Designing a minibinder against a DUF5615 domain-containing protein

The site on this DUF5615 domain-containing protein from a Chloroflexota bacterium posed a mixed chemical problem. A strand offered bulky hydrophobic side chains and polar backbone groups, while a neighbouring helix carried several charged residues. A 71-residue minibinder had to accommodate both with one surface.

Target sequence: MRLLLDEQQDPAIAQSLRKEGLDVIAVAERPELREISDADVLAAAIADRRAVVTEDVRDFTVLHRRFLEQGRTHYGIVFTSRTRLPRHKAGRRALLAALRSMLGTHESEDALRDQLIWLG

Starting binder: QEIEGVIPQRQTDGRYLIILPGKDSPDDYYVLEVILIDSKEELKKVAEEVIKKANEKVREELKKFIKEVEQ

Predicted structure:
Amino acid sequence: MRLLLDEQQDPAIAQSLRKEGLDVIAVAERPELREISDADVLAAAIADRRAVVTEDVRDFTVLHRRFLEQGRTHYGIVFTSRTRLPRHKAGRRALLAALRSMLGTHESEDALRDQLIWLG
Amino acid sequence: QEIEGVIPQRQTDGRYLIILPGKDSPDDYYVLEVILIDSKEELKKVAEEVIKKANEKVREELKKFIKEVEQ
Repeated sequence: MRLLLDEQQDPAIAQSLRKEGLDVIAVAERPELREISDADVLAAAIADRRAVVTEDVRDFTVLHRRFLEQGRTHYGIVFTSRTRLPRHKAGRRALLAALRSMLGTHESEDALRDQLIWLG
Repeated sequence: QEIEGVIPQRQTDGRYLIILPGKDSPDDYYVLEVILIDSKEELKKVAEEVIKKANEKVREELKKFIKEVEQ
């Protein structure tokens, strides 16, 4: 399983997971991906065979539905909640632990193909 | 009003997810409700409530999902 954290996520989370040998990158780490639309984030994730991690349930659910209607596939969309996984230091630790557990359980890049997953 | 869409999903941790989308425009949807479900029994109860308010497309999709979950 390979992940792309969207712009809202702290890039330090991707850096920490990579130090553990887990394949995670963040939009915030890539100048060419900054300030692009959610559709372009999903397209970039697909091109690199990654699931997207996001807090934007509405926009990515809409994109998911459009993809299915068009016969297109993605490598998964993982939803996080600011209520359970807030962006401050303690919430960042909880998000890191949740992502580590999911990555450790599902090693295939196809593990989340065309799925919406609620983390937490 | 009649429920015209549903996105049922198995979760990686054994839970179930039901998303009830609506529409912002003729070609767009928005999320009305996200329902996380801990058991097959609760899933059937939630699905029955949605089916009561749903069009034929949604009813067929939920019945298919329940059948797949029970395998």

All structures and outcomes here came from computing and comparing predicted interfaces, and none was measured.

At the start, the binder's first strand lay against target residues Q115 to W118, and its second and third strands reached W118 and the target helix bearing T61 and R65. Each variant was made from the parent sequence, meaning the best design up to that point, and compared with it. Edited positions always refer to the binder.

1. Q to L at position 11 ranked far lower than the parent sequence. This first-strand glutamine had hydrogen bonded to the backbone of target L116 and W118 while resting against I117. Leucine's side chain cannot form those bonds, which probably explains why the variant could not be placed reliably on the target. Q11 stayed.

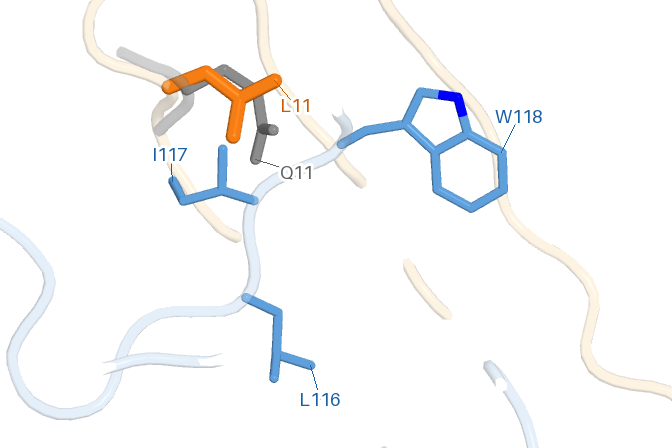
Q to L at position 11, overlaid on the parent's pose near target L116, I117 and W118, with the old side chain gray, the new one orange and target residues blue. Dashes in these pictures mark polar contacts in a single prediction; the description keeps to bonds found in a majority of the models.

2. Y to L at position 29 underperformed in silico and was dropped. From the third strand, tyrosine had lain against target R65, whereas leucine showed only a backbone hydrogen bond to target R58. An aromatic ring offers arginine a broad face, and the smaller aliphatic side chain apparently could not replace it.

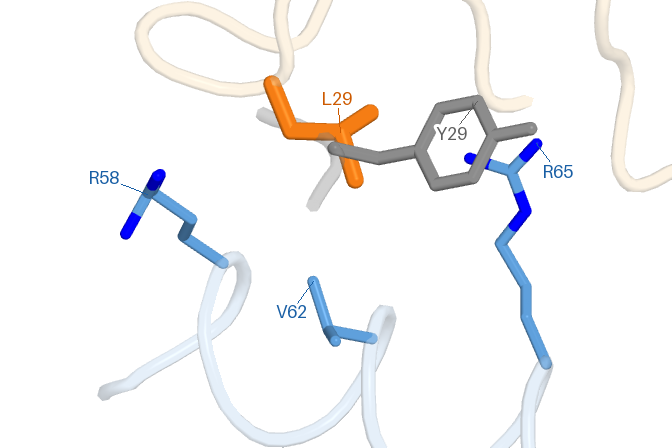
Y to L at position 29, with the old binder overlaid on the new pose, near target R58, V62 and R65.

3. P to Y at position 21, together with Y to E at position 29, left the ranking about level. In the second strand, proline had made no lasting contact, but the new tyrosine leaned on target R65. Glutamate replaced the old ring's packing with a salt bridge to R65 and a backbone hydrogen bond to target R58, while binder I7 lost target H64. Gains and losses may have cancelled, and neither edit was kept.

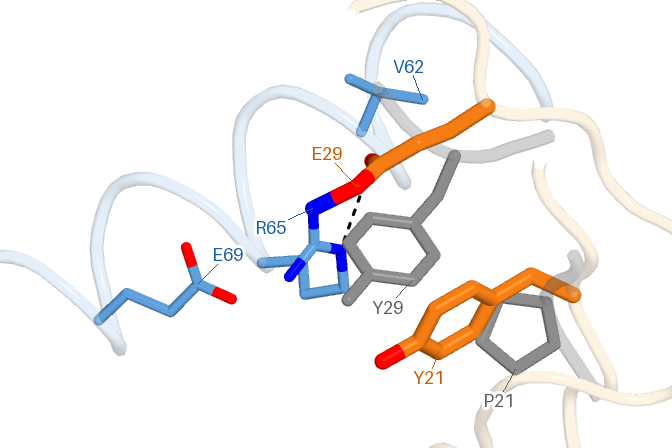
P to Y at position 21 and Y to E at position 29, with target V62, R65 and E69.

4. With P to L at position 21, the modelled interaction got stronger. Leucine reached target R65, as proline had not, and binder Y29 added packing and a hydrogen bond with target E69. Binder E61 also formed a salt bridge with R65, although binder I7 lost touch with that arginine. Leucine plausibly covered the arginine's aliphatic stem while suiting a strand better than proline. This variant became the parent sequence.

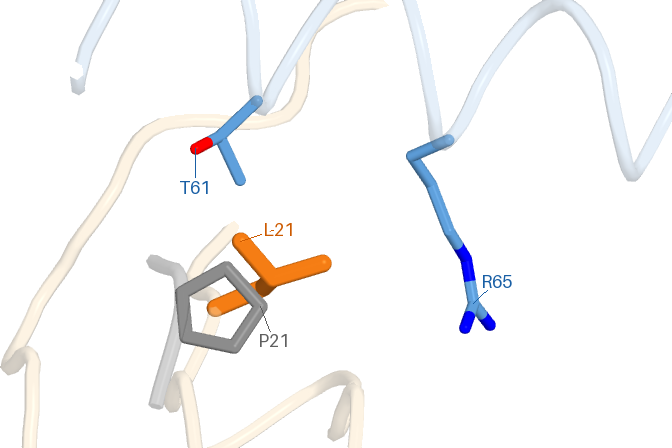
P to L at position 21, with target T61 and R65.

5. R to E at position 15 was predicted to be harmful. This second-strand arginine sat near target R84, so reversing its charge might have looked attractive. However, it also hydrogen bonded to the backbone of target W118 and G120, and glutamate held no persistent contact. Binder T12 lost target I117, and binder V31 lost target R58. The backbone bonds seemingly outweighed any repulsion, and R15 stayed.

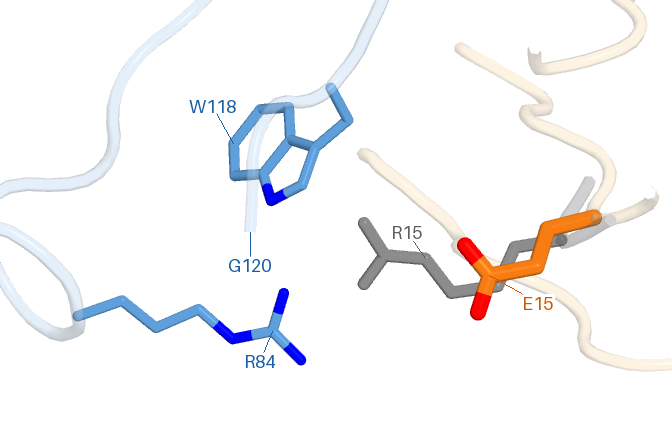
R to E at position 15, with target R84, W118 and G120.

6. Q to L at position 11, now on the parent sequence carrying L21, underperformed by a wide margin in silico and was discarded. Glutamine's bonds to the backbone of target L116 and W118 were again removed, and no dependable binding arrangement emerged. The added contacts on the target helix evidently could not compensate.

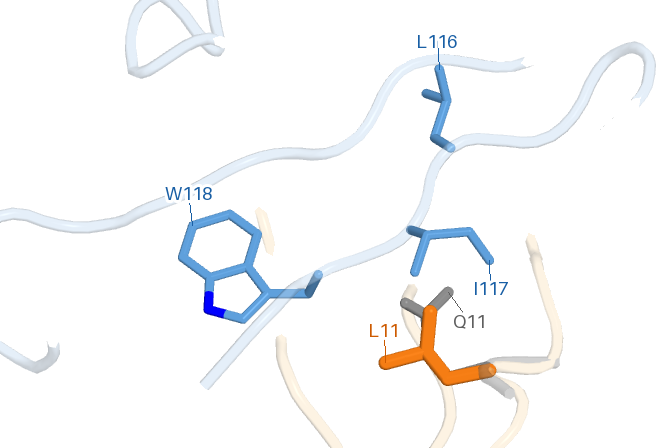
Q to L at position 11, overlaid on the parent's pose, with target L116, I117 and W118.

7. Y to E at position 30 plus L to Y at position 36 made the modelled interaction much weaker, and both third-strand edits were dropped. Y30 had only grazed target V62, and glutamate found no regular partner. Tyrosine at 36 still met target W118, as leucine had. Elsewhere, binder Q9 lost its packing against target L116, and binder R15 lost its bond to the W118 backbone. The sheet may have shifted, but neither edit can be blamed separately.

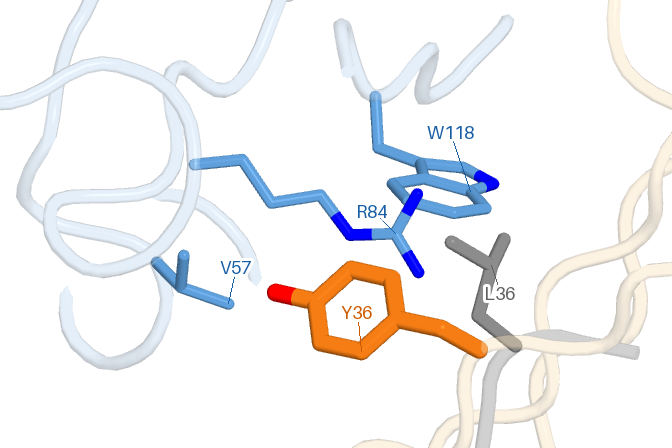
L to Y at position 36, with target V57, R84 and W118.

8. The variant with Q to S at position 9 and R to I at position 10 ranked lower and was set aside. In the first strand, Q9 had covered target Q115 and L116 and hydrogen bonded to the L116 backbone, whereas serine merely brushed L116. Position 10 made only marginal contact before and after, and binder V31 lost its backbone bond to target R58. Serine's short reach is a plausible cause, though the edits were not separated.

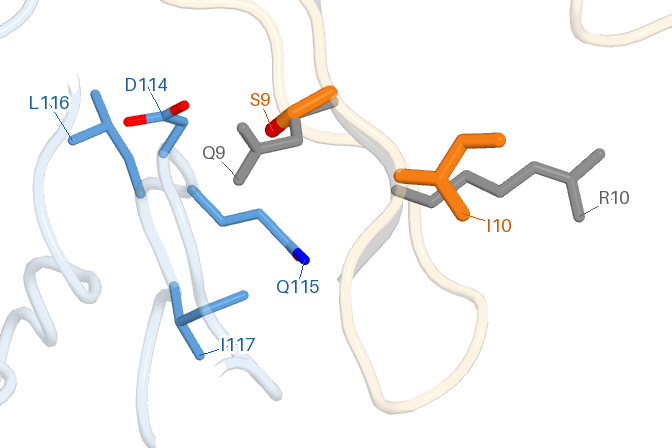
Q to S at position 9 and R to I at position 10, with target D114, Q115, L116 and I117.

9. I to V at position 19 was predicted to be harmless, with no clear gain. Isoleucine in the second strand had rested on target T61, while valine, one carbon smaller, only skimmed T61 and W118. Binder L17 switched from target L116 to W118, suggesting that this patch could adjust to a small loss of bulk. The parent sequence kept I19.

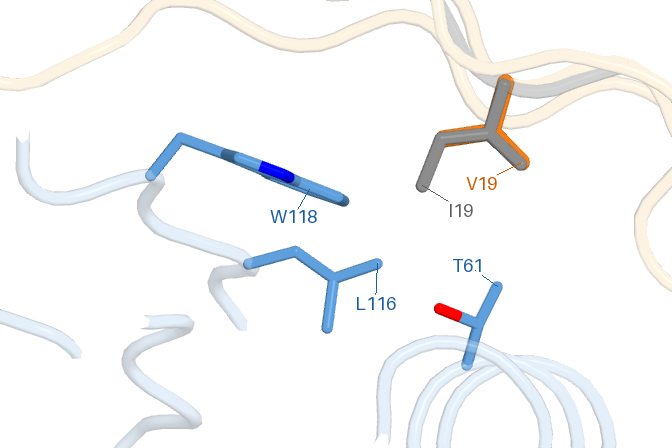
I to V at position 19, with target T61, L116 and W118.

10. Q to M at position 11 ranked far below the parent sequence and was rejected. Methionine resembles glutamine in length and flexibility but lacks the amide that bonded to the backbone of target L116 and W118. As with leucine, the binder's placement became uncertain, which points to hydrogen bonding as the requirement here.

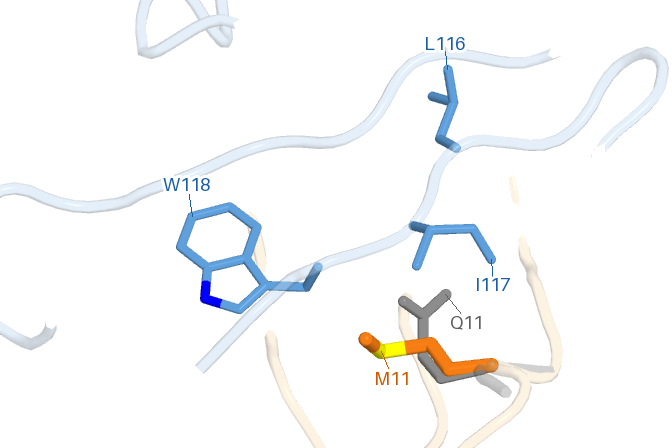
Q to M at position 11, overlaid on the parent's pose, with target L116, I117 and W118.

11. After R to H at position 15, the modelled interaction got weaker. Histidine kept neither of arginine's bonds to the backbone of target W118 and G120, and binder T12 lost target I117. Being mostly neutral, histidine should ease repulsion from target R84, but it was probably too short to reach the backbone. Arginine was retained.

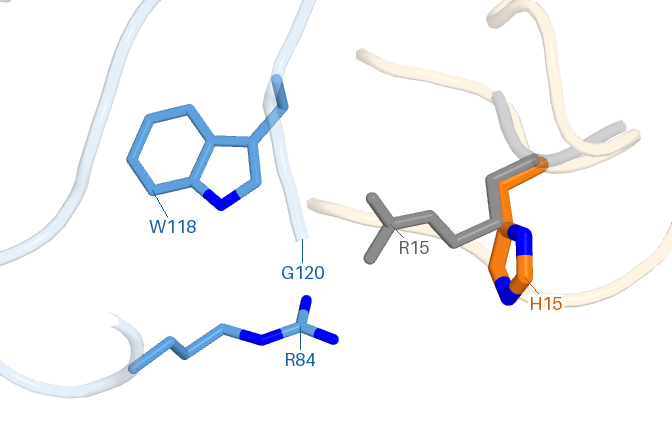
R to H at position 15, with target R84, W118 and G120.

12. L to M at position 36 made no appreciable difference to the ranking. Methionine sat against target W118 just as leucine had, consistent with either aliphatic side chain suiting the indole ring. Binder L17 and I19 gained contact with W118, while L17 left target L116 and binder R15 lost its bond to the W118 backbone. The edit was not carried forward.

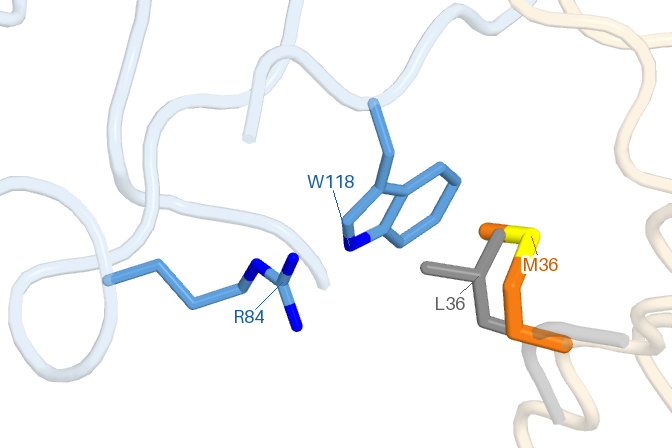
L to M at position 36, with target R84 and W118.

13. Y to W at position 29 outperformed the parent sequence in silico. Tryptophan preserved tyrosine's packing against target R65 and E69 and its hydrogen bond to E69, and it also reached target V62. The larger ring probably covered more of the helix while still supplying a hydrogen bond donor. Binder E61 lost its salt bridge with R65, but the variant became the new parent sequence.

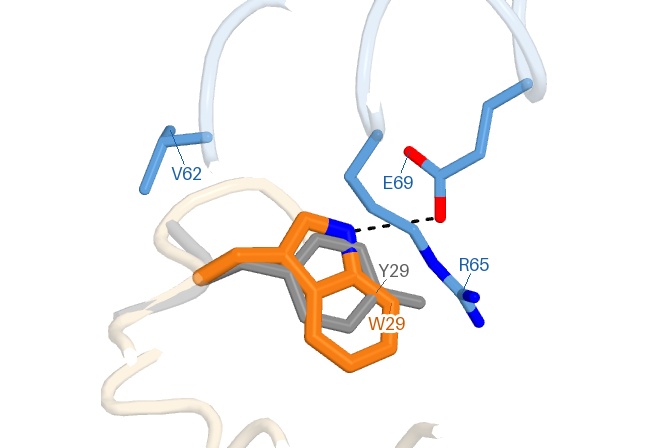
Y to W at position 29, with target V62, R65 and E69.

14. P to L at position 8, combined with T to L at position 12, ranked higher, and both edits were kept. Position 8, in the first strand, had no consistent target contact with either residue. In the following loop, threonine had touched target H106 and I117, and leucine extended this to M102 and L112. Binder L17 moved from target L116 to W118, binder I19 also gained W118, and binder V31 lost its backbone bond to target R58. Filling a largely hydrophobic patch is an appealing explanation, but removing proline from the strand could also have contributed.

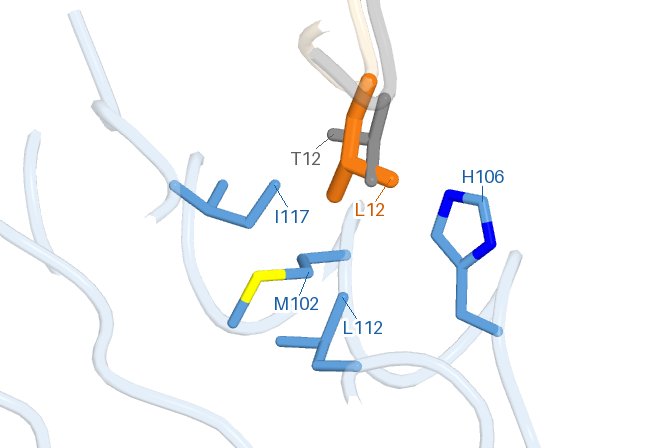
T to L at position 12, with target M102, H106, L112 and I117.

15. R to K at position 15 underperformed in silico and was not adopted. In this parent sequence, arginine hydrogen bonded to the backbone of target G120, but lysine settled on no partner. Binder L17 and I19 both lost target W118, with L17 returning to target L116. Positive charge alone seemed insufficient, so arginine's reach and guanidinium group were probably what counted.

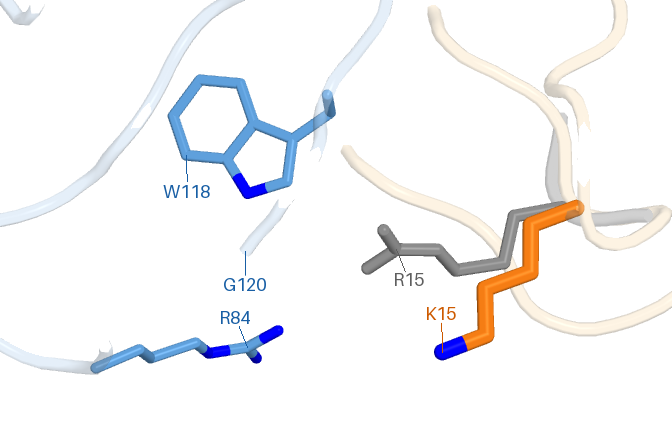
R to K at position 15, with target R84, W118 and G120.

16. Q to L at position 11, on the parent sequence carrying L8, L12, L21 and W29, was predicted to be very harmful. Leucine made only glancing contact with target L116, replacing neither glutamine's backbone bonds nor its packing against target I117. Binder L12 lost target M102 and L112, and binder I7 lost target L116, although binder L17 and V31 regained earlier contacts. Q11, which stayed, may therefore have helped to position its neighbours.

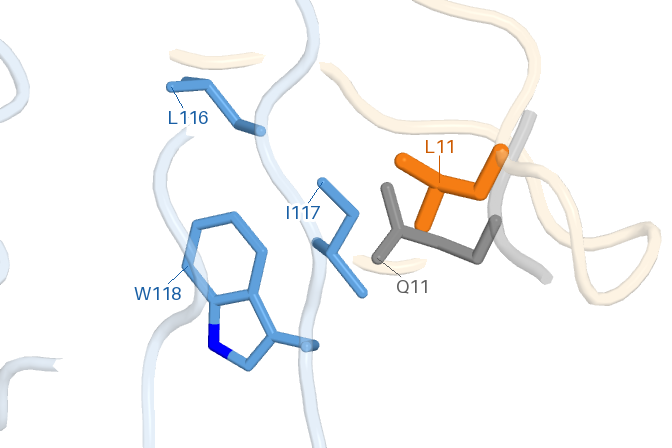
Q to L at position 11, with target L116, I117 and W118.

The best design was variant 14, which ranked far higher than the start and had a confidently predicted interface. It carried P to L at position 8, T to L at position 12, P to L at position 21 and Y to W at position 29.

Final binder: QEIEGVILQRQLDGRYLIILLGKDSPDDWYVLEVILIDSKEELKKVAEEVIKKANEKVREELKKFIKEVEQ

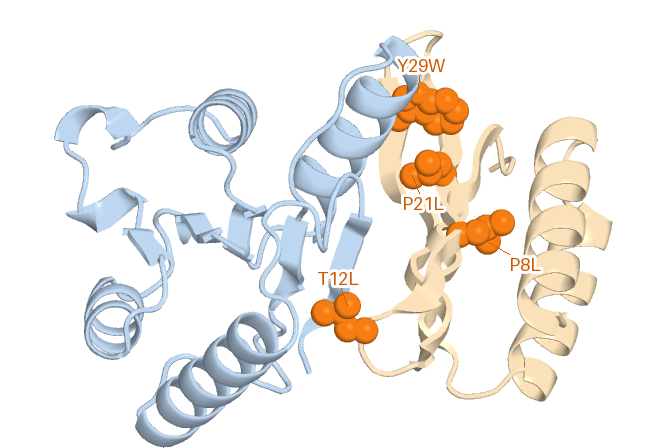
The whole final complex, with the target pale blue, the binder pale orange and side chains that differ from the start as orange spheres.

Against this target, the predictions favored side chains that hydrogen bond to the backbone of the last strand and its tail. The clearest was glutamine at binder position 11, facing target L116 and W118. Arginine at 15, reaching target G120, was preferred to glutamate, histidine and lysine despite the nearby positive charge. Glutamine at 9 also appeared worth keeping, though that evidence came from a pair of edits.

Around these polar contacts, the predictions favored broad packing. Tryptophan at binder position 29 met target R65 and E69, and leucine at 21 also lay against R65. Leucine at 12 covered the patch around target M102 and L112 and was predicted to be helpful together with leucine at 8. Aliphatic binder residues at 17, 19, 34 and 36 surrounded target W118, with valine tolerated at 19 and methionine at 36.

Above all, the predictions argued against trading the amide at binder position 11 for a hydrophobic side chain. They also disfavored replacing arginine at 15 on charge grounds alone, shrinking position 29 to leucine, and combining glutamate at 30 with tyrosine at 36.